The target is Protein C10 from a mollusc, and the sequence may be only one domain of it: MAAPLQHFSLQDCKNALSDVLDALKEGENFQRLEEAKISAGNDMLRTMQIVFPVATNIQMTVIERYGFPPDGEGIIRFTQAVKMYEKQDEEIQQLNHALKTLLIPSVTVVPSGPEQHNGS
The starting nanobody, the baseline for the first mutant, is numbered straight along the chain shown: QVQLQESGGGLVQAGGSLRLSCAASGTGFIANPMGWYRQAPGKQREWVAGISITGIAGYADFVKGRFTISRDNAKNTVFLQMNSLKPEDTAVYYCNRIDPSIPEDDLPWGKGTQVTVSS

In silico complex, binder last:
């Protein structure tokens, strides 16, 4: 099957995924994402309700530069392209894995005694 | 308007497996995170698993690695592979979008699919 978009090459896919990861780790975006993660805690449903929309909105802004609509349809088309190239390229697999790992709560490292940060 | 049809339930012995399917119709279904929920008699509906529009999956703690959610956006379908089933998994299973802007009771719930796990 051909790529979902005429002008979205394998190298574009690597660049876009790298740009998404960079955007999620950048200054204000990182703070908003971390605040969302704190609000969600270790609750995966809350993570999907609170963290994922923040991440998706940031991702929409990035992929728009690569010709995808900055909406749910754009995310779906981008995801389809990533899945296609992921089958062919190990670096894309690694980048996509890093993206997924960034958004999932850290349940495997929860200490026995919770500490609350109140950074007022 | 979204319409949801769950299927794949049935009667199975403890330790068995079932694969649930959720077919959706309507505009914008696949542009949302999707979830599986369950409701046992006399209990509140509880979230079981979810999957983002980009394919990131998440699970309630009680799943403990036994269930796998997946989606096929081309077929507008979400799946729940359930392994190592226990009697406490007996419930009606529902799919729906995960949308915090809409009260859960106002989501367009389907009829669900019954899962019965005998000891």
């Amino acid at each position: 099957m051909a790529a979902p978009l005429q002008h979205f090459s394998l190298q574009d896919c690597k660049n876009a995924l790298s740009d998404v990861l960079d955007a999620l780790k950048e200054g204000e975006n990182f703070q908003r994402l971390e605040e969302a993660k704190i609000s969600a805690g270790n609750d995966m449903l809350r993570t999907m309700q609170i963290v994922f929309p923040v991440a998706t909105n940031i991702q929409m802004t990035v992929i728009e530069r690569y010709g995808f609509p900055p909406d749910g349809e754009g995310i779906i088309r981008f995801t389809q392209a990533v899945k296609m190239y992921e089958k062919q390229d190990e670096e894309i697999q690694q980048l996509n894995h890093a993206l997924k790992t960034l958004l999932i709560p850290s349940v495997t490292v929860v200490p026995s005694g919770p500490e609350q940060h109140n950074g007022s | 308007q979204v319409q949801l049809q769950e299927s794949g339930g049935g009667l199975v012995q403890a330790g068995g497996s079932l694969r649930l399917s959720c077919a959706a119709s309507g505009t914008g279904f696949i542009a949302n995170p999707m979830g599986w929920y369950r409701q046992a008699p006399g209990k509140q509906r509880e979230w079981v698993a979810g999957i983002s529009i980009t394919g990131i999956a998440g699970y309630a703690d009680f799943v403990k690695g036994r269930f796998t959610i997946s989606r096929d956006n081309a077929k507008n379908t979400v799946f729940l592979q359930m392994n190592s089933l226990k009697p406490e998994d007996t419930a009606v299973y529902y799919c729906n979008r995960i949308d915090p802007s809409i009260p859960e009771d106002d989501l367009p719930w389907g009829k669900g699919t019954q899962v019965t796990v005998s000891s």
Every structure and every verdict below is a prediction model's opinion of the interface, not a laboratory result.

The first mutant carried one mutation, S52T. Ser52 sat in the nanobody's CDR2 and packed against Phe52, on a helix of the target. S52T: probably a neutral change. The baseline stayed as it was. Thr52 kept Phe52 and also reached the target's Met48, while the binder's Ile98 picked up Gln49. Threonine adds only a methyl group to serine, so a small effect was perhaps to be expected.

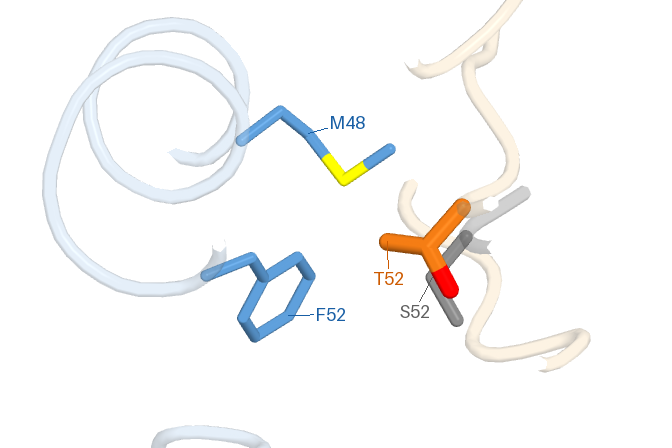
Close-up of S52T, with the old side chain in gray, the new one in orange and the target's Met48 and Phe52 in blue. Each close-up shows one of several predicted models, with close polar atoms joined by dashes; the text follows the consensus of the predictions, so the two can differ.

The next mutant combined S52Y, I53T, G58M and P100T. In CDR2, Ser52 lay on the target's Phe52, Ile53 packed against Ile75, and Gly58 only grazed Met44. In CDR3, Pro100 rested on Gln49. The combination was predicted to reduce affinity for the target, so the baseline was kept. Several contacts had in fact grown: Tyr52 touched Met48, Phe52 and Pro53, Met58 spread from Met44 to Pro105, and the backbone of Thr100 hydrogen-bonded to Gln49. But the pose shifted, Ile98 lost Met48, and Thr53 made only slight contact with Ile76. Trading a hydrophobic isoleucine for a polar threonine may have contributed, though the four mutations can't be separated.

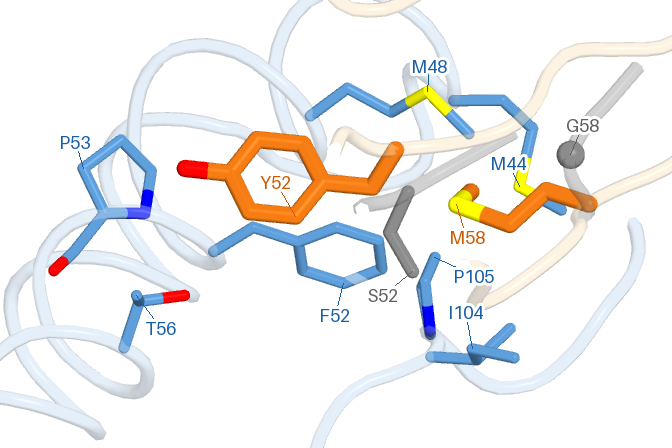
Close-up of G58M and S52Y, with target residues including Met44, Met48, Phe52 and Pro105.

I56L came alone. Ile56, in CDR2, packed against the target's Phe52, Lys100 and Ile104. Against the baseline, the I56L mutant was predicted to tie on affinity, and it was not carried forward. Leu56 held Phe52 and Lys100 and exchanged Ile104 for Leu103, with some shift in the pose. Leucine and isoleucine are equal in size and both hydrophobic, which probably explains the even result.

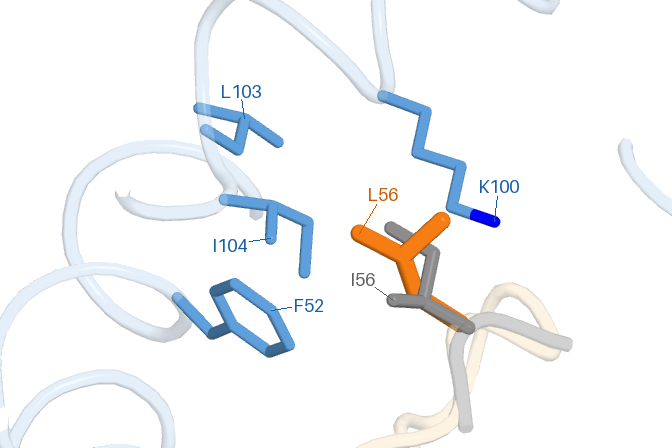
Close-up of I56L, with the target's Phe52, Lys100, Leu103 and Ile104.

Four mutations followed together: A31S, G50T, I56V and P100E. Ala31, in CDR1, packed on the target's Gly72; Gly50, in CDR2, just reached Met48; Ile56 covered Phe52, Lys100 and Ile104; and Pro100 sat on Gln49. This mutant was expected to fall far short of the baseline in binding the target, and the baseline stood. The model couldn't place it with confidence, so there are no new contacts to read. One possible factor is the side chain added at position 50, where glycine had left space beside Met48.

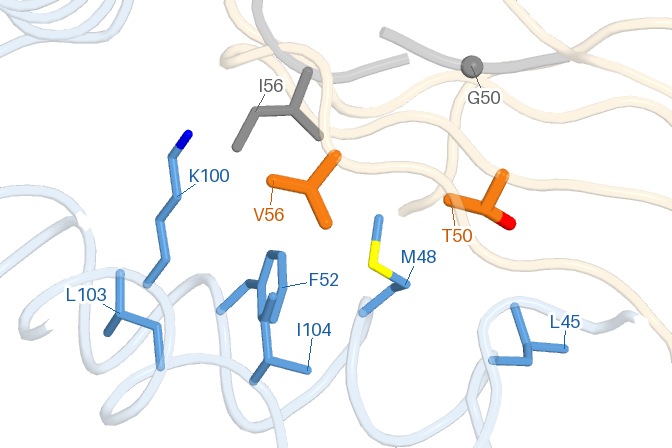
Close-up of I56V and G50T, with target residues including Met48, Phe52, Lys100 and Ile104.

P100L tested the CDR3 position by itself. Pro100 packed against the target's Gln49. The P100L mutant was predicted to lose affinity for the target, and the baseline did not change. Leu100 still packed on Gln49, although the pose moved. The contacts don't explain the drop.

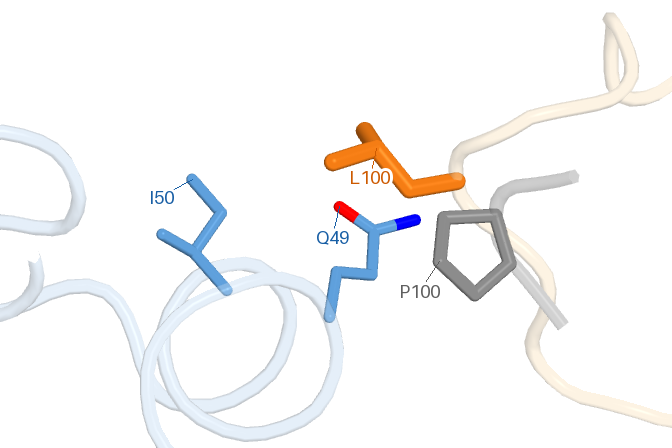
Close-up of P100L, with the target's Gln49 and Ile50.

The next mutant joined G28S, S52A, S101D and I102D. Only Ser52 had a steady contact, with the target's Phe52; Gly28 in CDR1 and Ser101 and Ile102 in CDR3 had none. Modelled in complex with the target, this mutant was seemingly no different as a binder, and the baseline was retained. Ala52 still packed on Phe52, the other three new residues touched nothing steadily, and Ile98 added Gln49 as the pose shifted. Changes away from the contact surface would be expected to matter little, and alanine kept the one contact at stake.

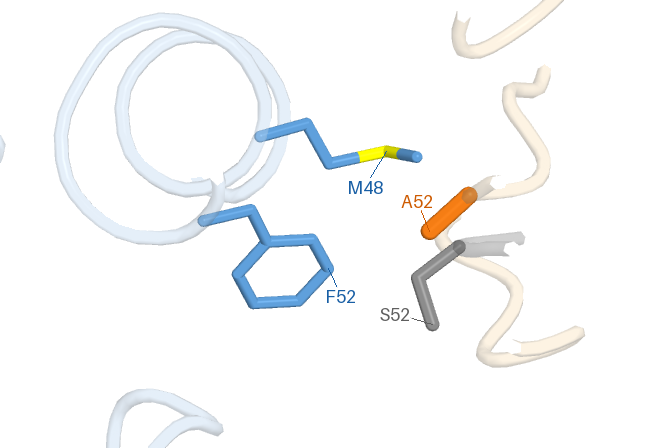
Close-up of S52A, with the target's Met48 and Phe52.

I30V, G50F, I53T and T54V were then made at once. Ile30, in CDR1, packed on the target's Ile76, and Ile53 on Ile75. Gly50 touched Met48 lightly, and Thr54 did the same with Gln59, Ile75 and Thr79. I30V, G50F, I53T, T54V: probably a much worse binder. The baseline was kept. No reliable placement emerged. Phenylalanine is far larger than glycine, so crowding near Met48 is a reasonable suspicion, but the other three mutations might share the blame.

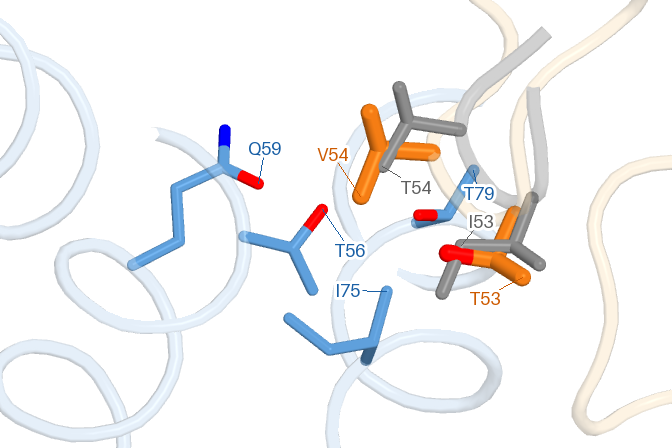
Close-up of I53T and T54V, with the target's Thr56, Gln59, Ile75 and Thr79.

Two CDR2 mutations came next, I51F and T54R. Ile51 lightly touched the target's Met48, and Thr54 lay at the edge of Gln59, Ile75 and Thr79. The pair was predicted to reduce affinity for the target severely, leaving the baseline in place. Again the model gave no trustworthy pose. Both new side chains are considerably larger than the old ones, and arginine adds a charge, so a poor fit is the likeliest reading.

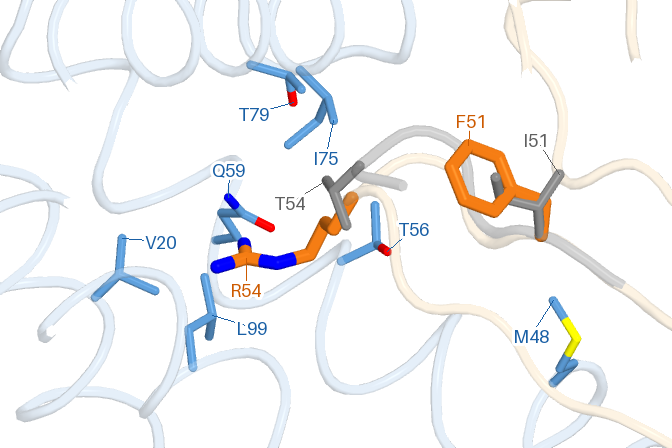
Close-up of T54R and I51F, the mutant laid onto the earlier design's pose, with target residues including Met48, Gln59, Ile75 and Thr79.

F29P changed one CDR1 residue. Phe29 had no steady contact with the target. Against the baseline, the F29P mutant was predicted to come out ahead on affinity, and it became the new baseline. Pro29 packed against the target's Gly72, Glu73 and Ile76. Nearby, Pro33 now reached Met48 and Phe52, and Ile98 gained Gln49, while Ile30 gave up Ile76 and Trp47 gave up Met44. Proline is more rigid than phenylalanine, so it may have held CDR1 in a more favorable shape.

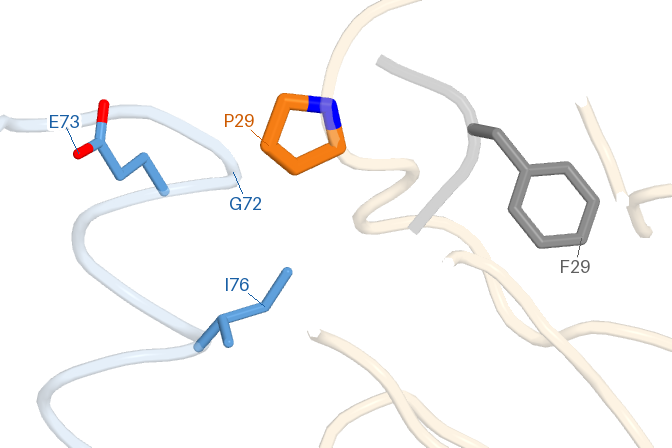
Close-up of F29P, the old binder laid onto the new pose, with the target's Gly72, Glu73 and Ile76.

On that baseline, P29Y, I56L, A57I and G58A were combined. Pro29 held Gly72, Glu73 and Ile76 of the target, and Ile56 held Phe52 and Lys100. Ala57 and Gly58 each made only faint contact with Met44 and Met48. This mutant was expected to underperform the baseline in binding the target, so none of its mutations was kept. Tyr29 retained only Ile76. Leu56 added Leu103, Ala58 packed on Met44, and Ile57 still touched its neighbors only lightly, but Pro33 and Ser52 both lost Phe52. Those losses may have outweighed the gains; which mutation caused them is unclear.

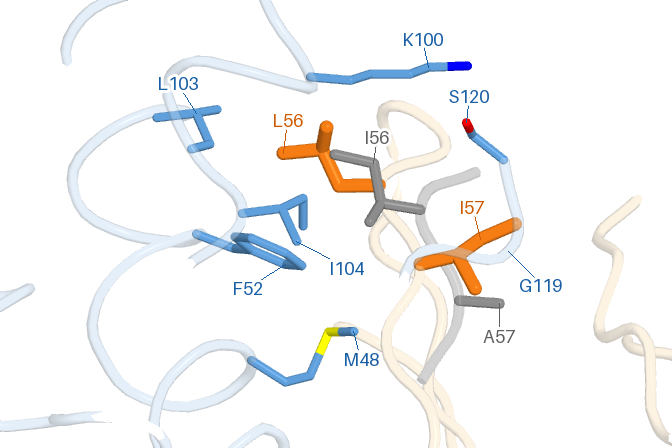
Close-up of I56L and A57I, with target residues including Met48, Phe52, Lys100 and Leu103.

G58F was paired with I98R. Gly58 still lay only lightly against the target's Met44 and Met48, whereas Ile98, in CDR3, packed against Leu45, Met48 and Gln49. The G58F, I98R mutant was predicted to lose a great deal of affinity for the target, and the baseline remained. Its pose was too uncertain to interpret. Arginine would bring a positive charge to a largely hydrophobic spot, a plausible cause, though G58F was never separated from it.

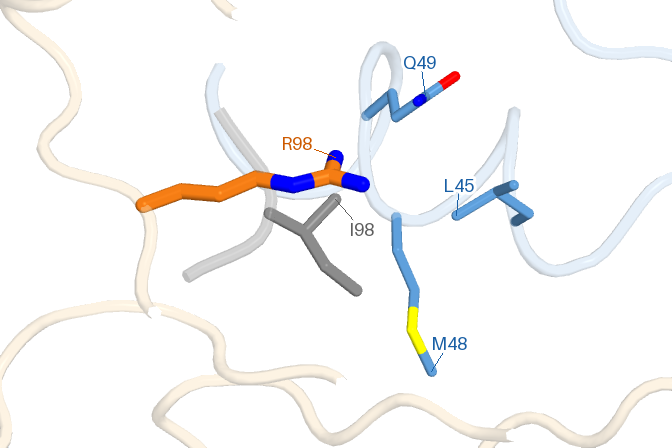
Close-up of I98R, the mutant laid onto the earlier design's pose, with the target's Leu45, Met48 and Gln49.

Next came G50Y, T54Q, A57W and P100Q. Pro100 packed on the target's Gln49; Gly50, Thr54 and Ala57 had only marginal contacts, the first with Met48, the second with Thr79 and Lys100, the third with Met44 and Met48. Modelled in complex with the target, this mutant was seemingly a much weaker binder, and the baseline held. Yet the new contacts were plentiful. Tyr50 packed on Met44 and Met48, Gln54 hydrogen-bonded to Thr56 and Gln59, Trp57 covered Gln116, His117 and Asn118, and Gln100 touched Gln49 and Ile50. The pose had shifted, and the contacts don't explain the result. A longer contact list is not in itself a better interface.

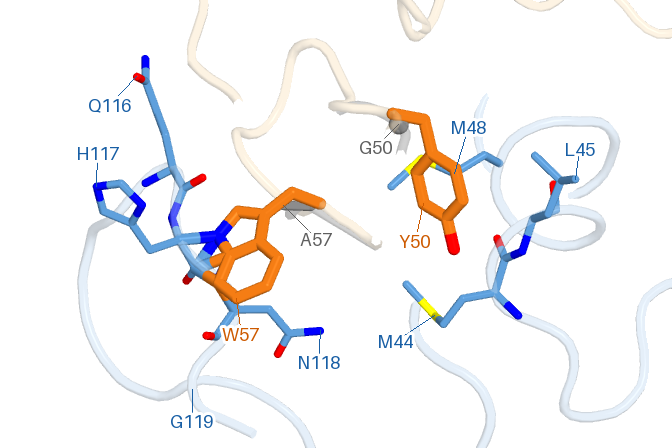
Close-up of A57W and G50Y, with target residues including Met44, Met48, Gln116 and Asn118.

I51V and I56T were tried as a pair. Ile51 barely met the target's Met48, and Ile56 packed against Phe52 and Lys100. I51V, I56T: probably a worse binder. The baseline was unchanged. Val51 behaved much like Ile51, but Thr56 let go of Phe52 and Lys100 and packed only on Ile104. Threonine is smaller and more polar than isoleucine, so it probably filled this hydrophobic site less well.

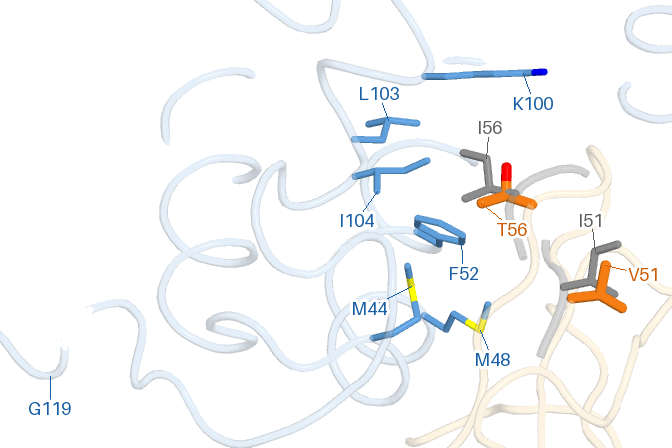
Close-up of I56T and I51V, with target residues including Met48, Phe52, Lys100 and Ile104.

The following mutant carried G50F, A57K, G58I and I98W. Gly50, Ala57 and Gly58 had slight contacts around the target's Met44 and Met48, and Ile98 packed on Leu45, Met48 and Gln49. The four mutations were predicted to reduce affinity for the target sharply, and the baseline stayed. The model offered no dependable arrangement. All four side chains grew, so overcrowding around Met48 is a fair guess, with no way to rank the contributions.

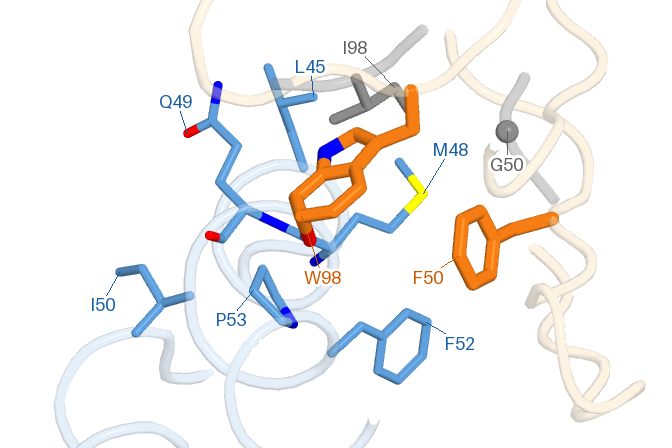
Close-up of I98W and G50F, with target residues including Leu45, Met48, Gln49 and Phe52.

P33F and G58N were then made together. Pro33, in CDR1, packed on the target's Met48 and Phe52, and Gly58 skimmed Met44 and Met48. Against the baseline, the P33F, G58N mutant was predicted to lose badly on affinity, and neither mutation was kept. No confident pose-level detail was available. Polar asparagine would suit the two methionines poorly, which may be part of the story, but this pair alone could not say which mutation did the harm.

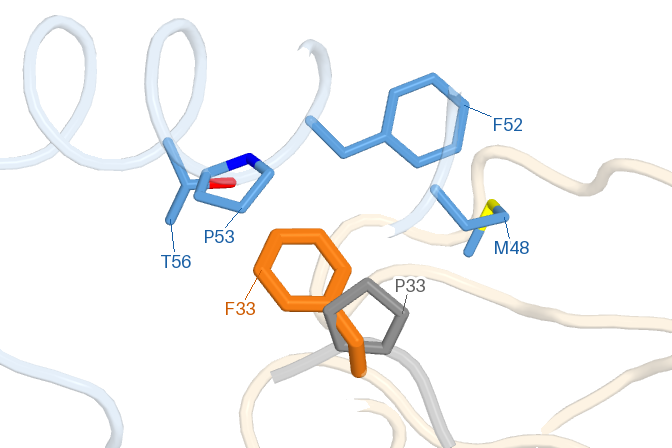
Close-up of P33F, with the target's Met48, Phe52, Pro53 and Thr56.

P33F returned, now with I56L, G58L and P100E. The old residues were Pro33 on the target's Met48 and Phe52, Ile56 on Phe52 and Lys100, Gly58 just touching Met44 and Met48, and Pro100 on Gln49. This mutant was expected to outperform the baseline in binding the target, and all four mutations were carried forward. Phe33 added Pro53, Leu56 added Ile104, and Leu58 packed on Met44, Thr47, Met48 and Phe52. Glu100 formed a salt bridge with Arg46 and touched Gln49 and Ile50. The pose shifted, and Pro29 lost Ile76. Hydrophobic side chains on hydrophobic ground, plus paired opposite charges, offer a sensible explanation, but the credit is shared.

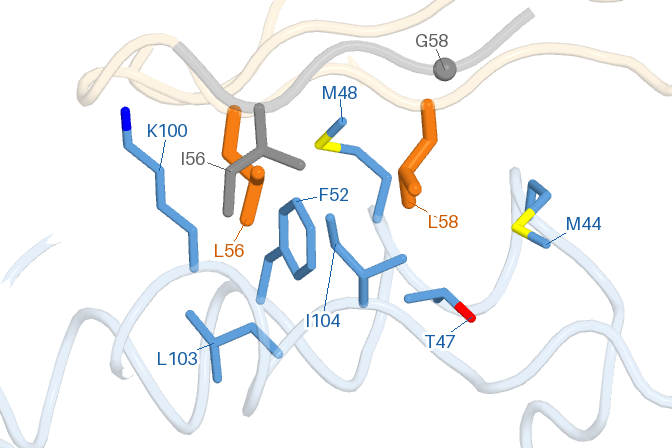
Close-up of I56L and G58L, with target residues including Met44, Met48, Phe52 and Lys100.

L56F and L58K revisited two of those positions. Leu56 packed on the target's Phe52, Lys100 and Ile104, and Leu58 on Met44, Thr47, Met48 and Phe52. The L56F, L58K mutant was predicted to lose much of its affinity for the target, and the baseline was kept. Its placement was unreliable. Lysine would put a charge where leucine had met mostly hydrophobic residues, a likely problem, although L56F may have added to it.

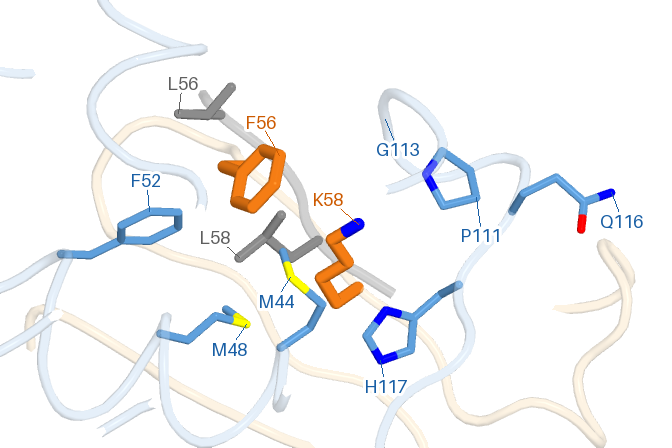
Close-up of L58K and L56F, with target residues including Met44, Met48, Phe52 and Gln116.

A31F and N32F altered neighbors in CDR1. Ala31 had no steady contact in this baseline, and Asn32 only brushed the target's Met60 and Gly72. Modelled in complex with the target, the double mutant was seemingly a stronger binder, and both mutations entered the baseline. Phe32 packed on Thr56, Met60 and Gly72, while Phe31 still touched nothing steadily. Ile30 regained Ile76, and Thr54 gained Ile75. A large aromatic ring suits Met60 better than a polar asparagine, so N32F probably mattered, but A31F was not tested apart from it.

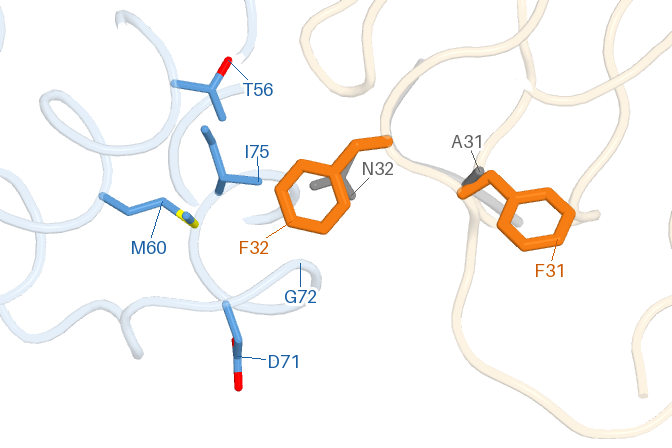
Close-up of N32F and A31F, with target residues including Thr56, Met60, Gly72 and Ile75.

G50I was made alone. Gly50 lay in CDR2, lightly touching the target's Met48. G50I: probably a much worse binder. The baseline was not replaced. No pose could be trusted, and the likely reason is simple: isoleucine is much bulkier than glycine, and the space beside Met48 appears to be tight.

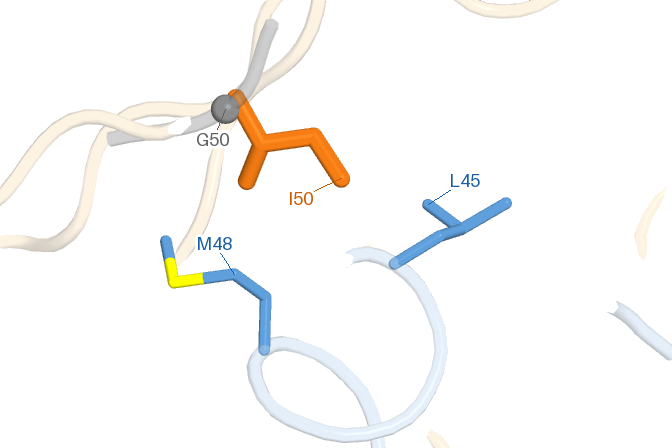
Close-up of G50I, with the target's Leu45 and Met48.

The best design overall was therefore the baseline carrying F29P, A31F, N32F, P33F, I56L, G58L and P100E, predicted to bind far better than the starting nanobody: QVQLQESGGGLVQAGGSLRLSCAASGTGPIFFFMGWYRQAPGKQREWVAGISITGLALYADFVKGRFTISRDNAKNTVFLQMNSLKPEDTAVYYCNRIDESIPEDDLPWGKGTQVTVSS

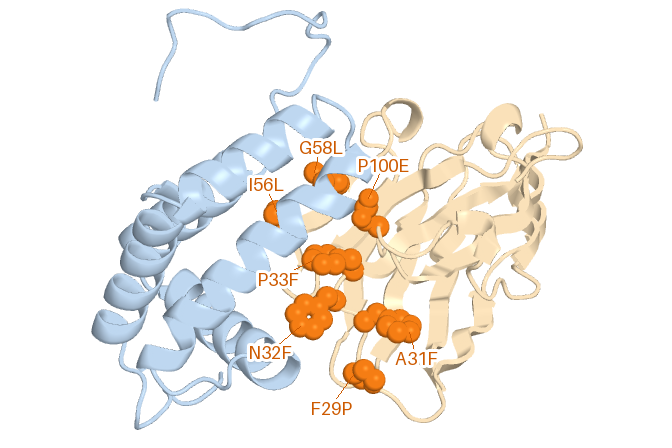
The whole final complex, with the target in pale blue, the binder in pale orange and the side chains that differ from the start as orange spheres.

For this target, the predictions favor a broad hydrophobic face on the binder. In CDR1, they favor Ile30 against Ile76, and aromatic rings at 32 and 33 against Met60 and Phe52, though those rings only succeeded in company. Proline at 29 was favored on its own. In CDR2, position 56 wants a hydrophobic side chain such as leucine or isoleucine, and leucine at 58 can cover Met44, Met48 and Phe52; polar or charged replacements at these two sites appeared only in mutants that fell behind. Position 52 tolerates small residues, and Ile53 is best left hydrophobic, with the doubt that its threonine was never tested alone. In CDR3, Ile98 serves Leu45 and Met48, and both larger replacements came in failed combinations. Glu100 can pair with Arg46, but it also appeared in a failed combination, so its value may depend on its surroundings. The firmest warning concerns position 50: keep glycine there, since every larger side chain tried came with a large predicted loss, including isoleucine by itself.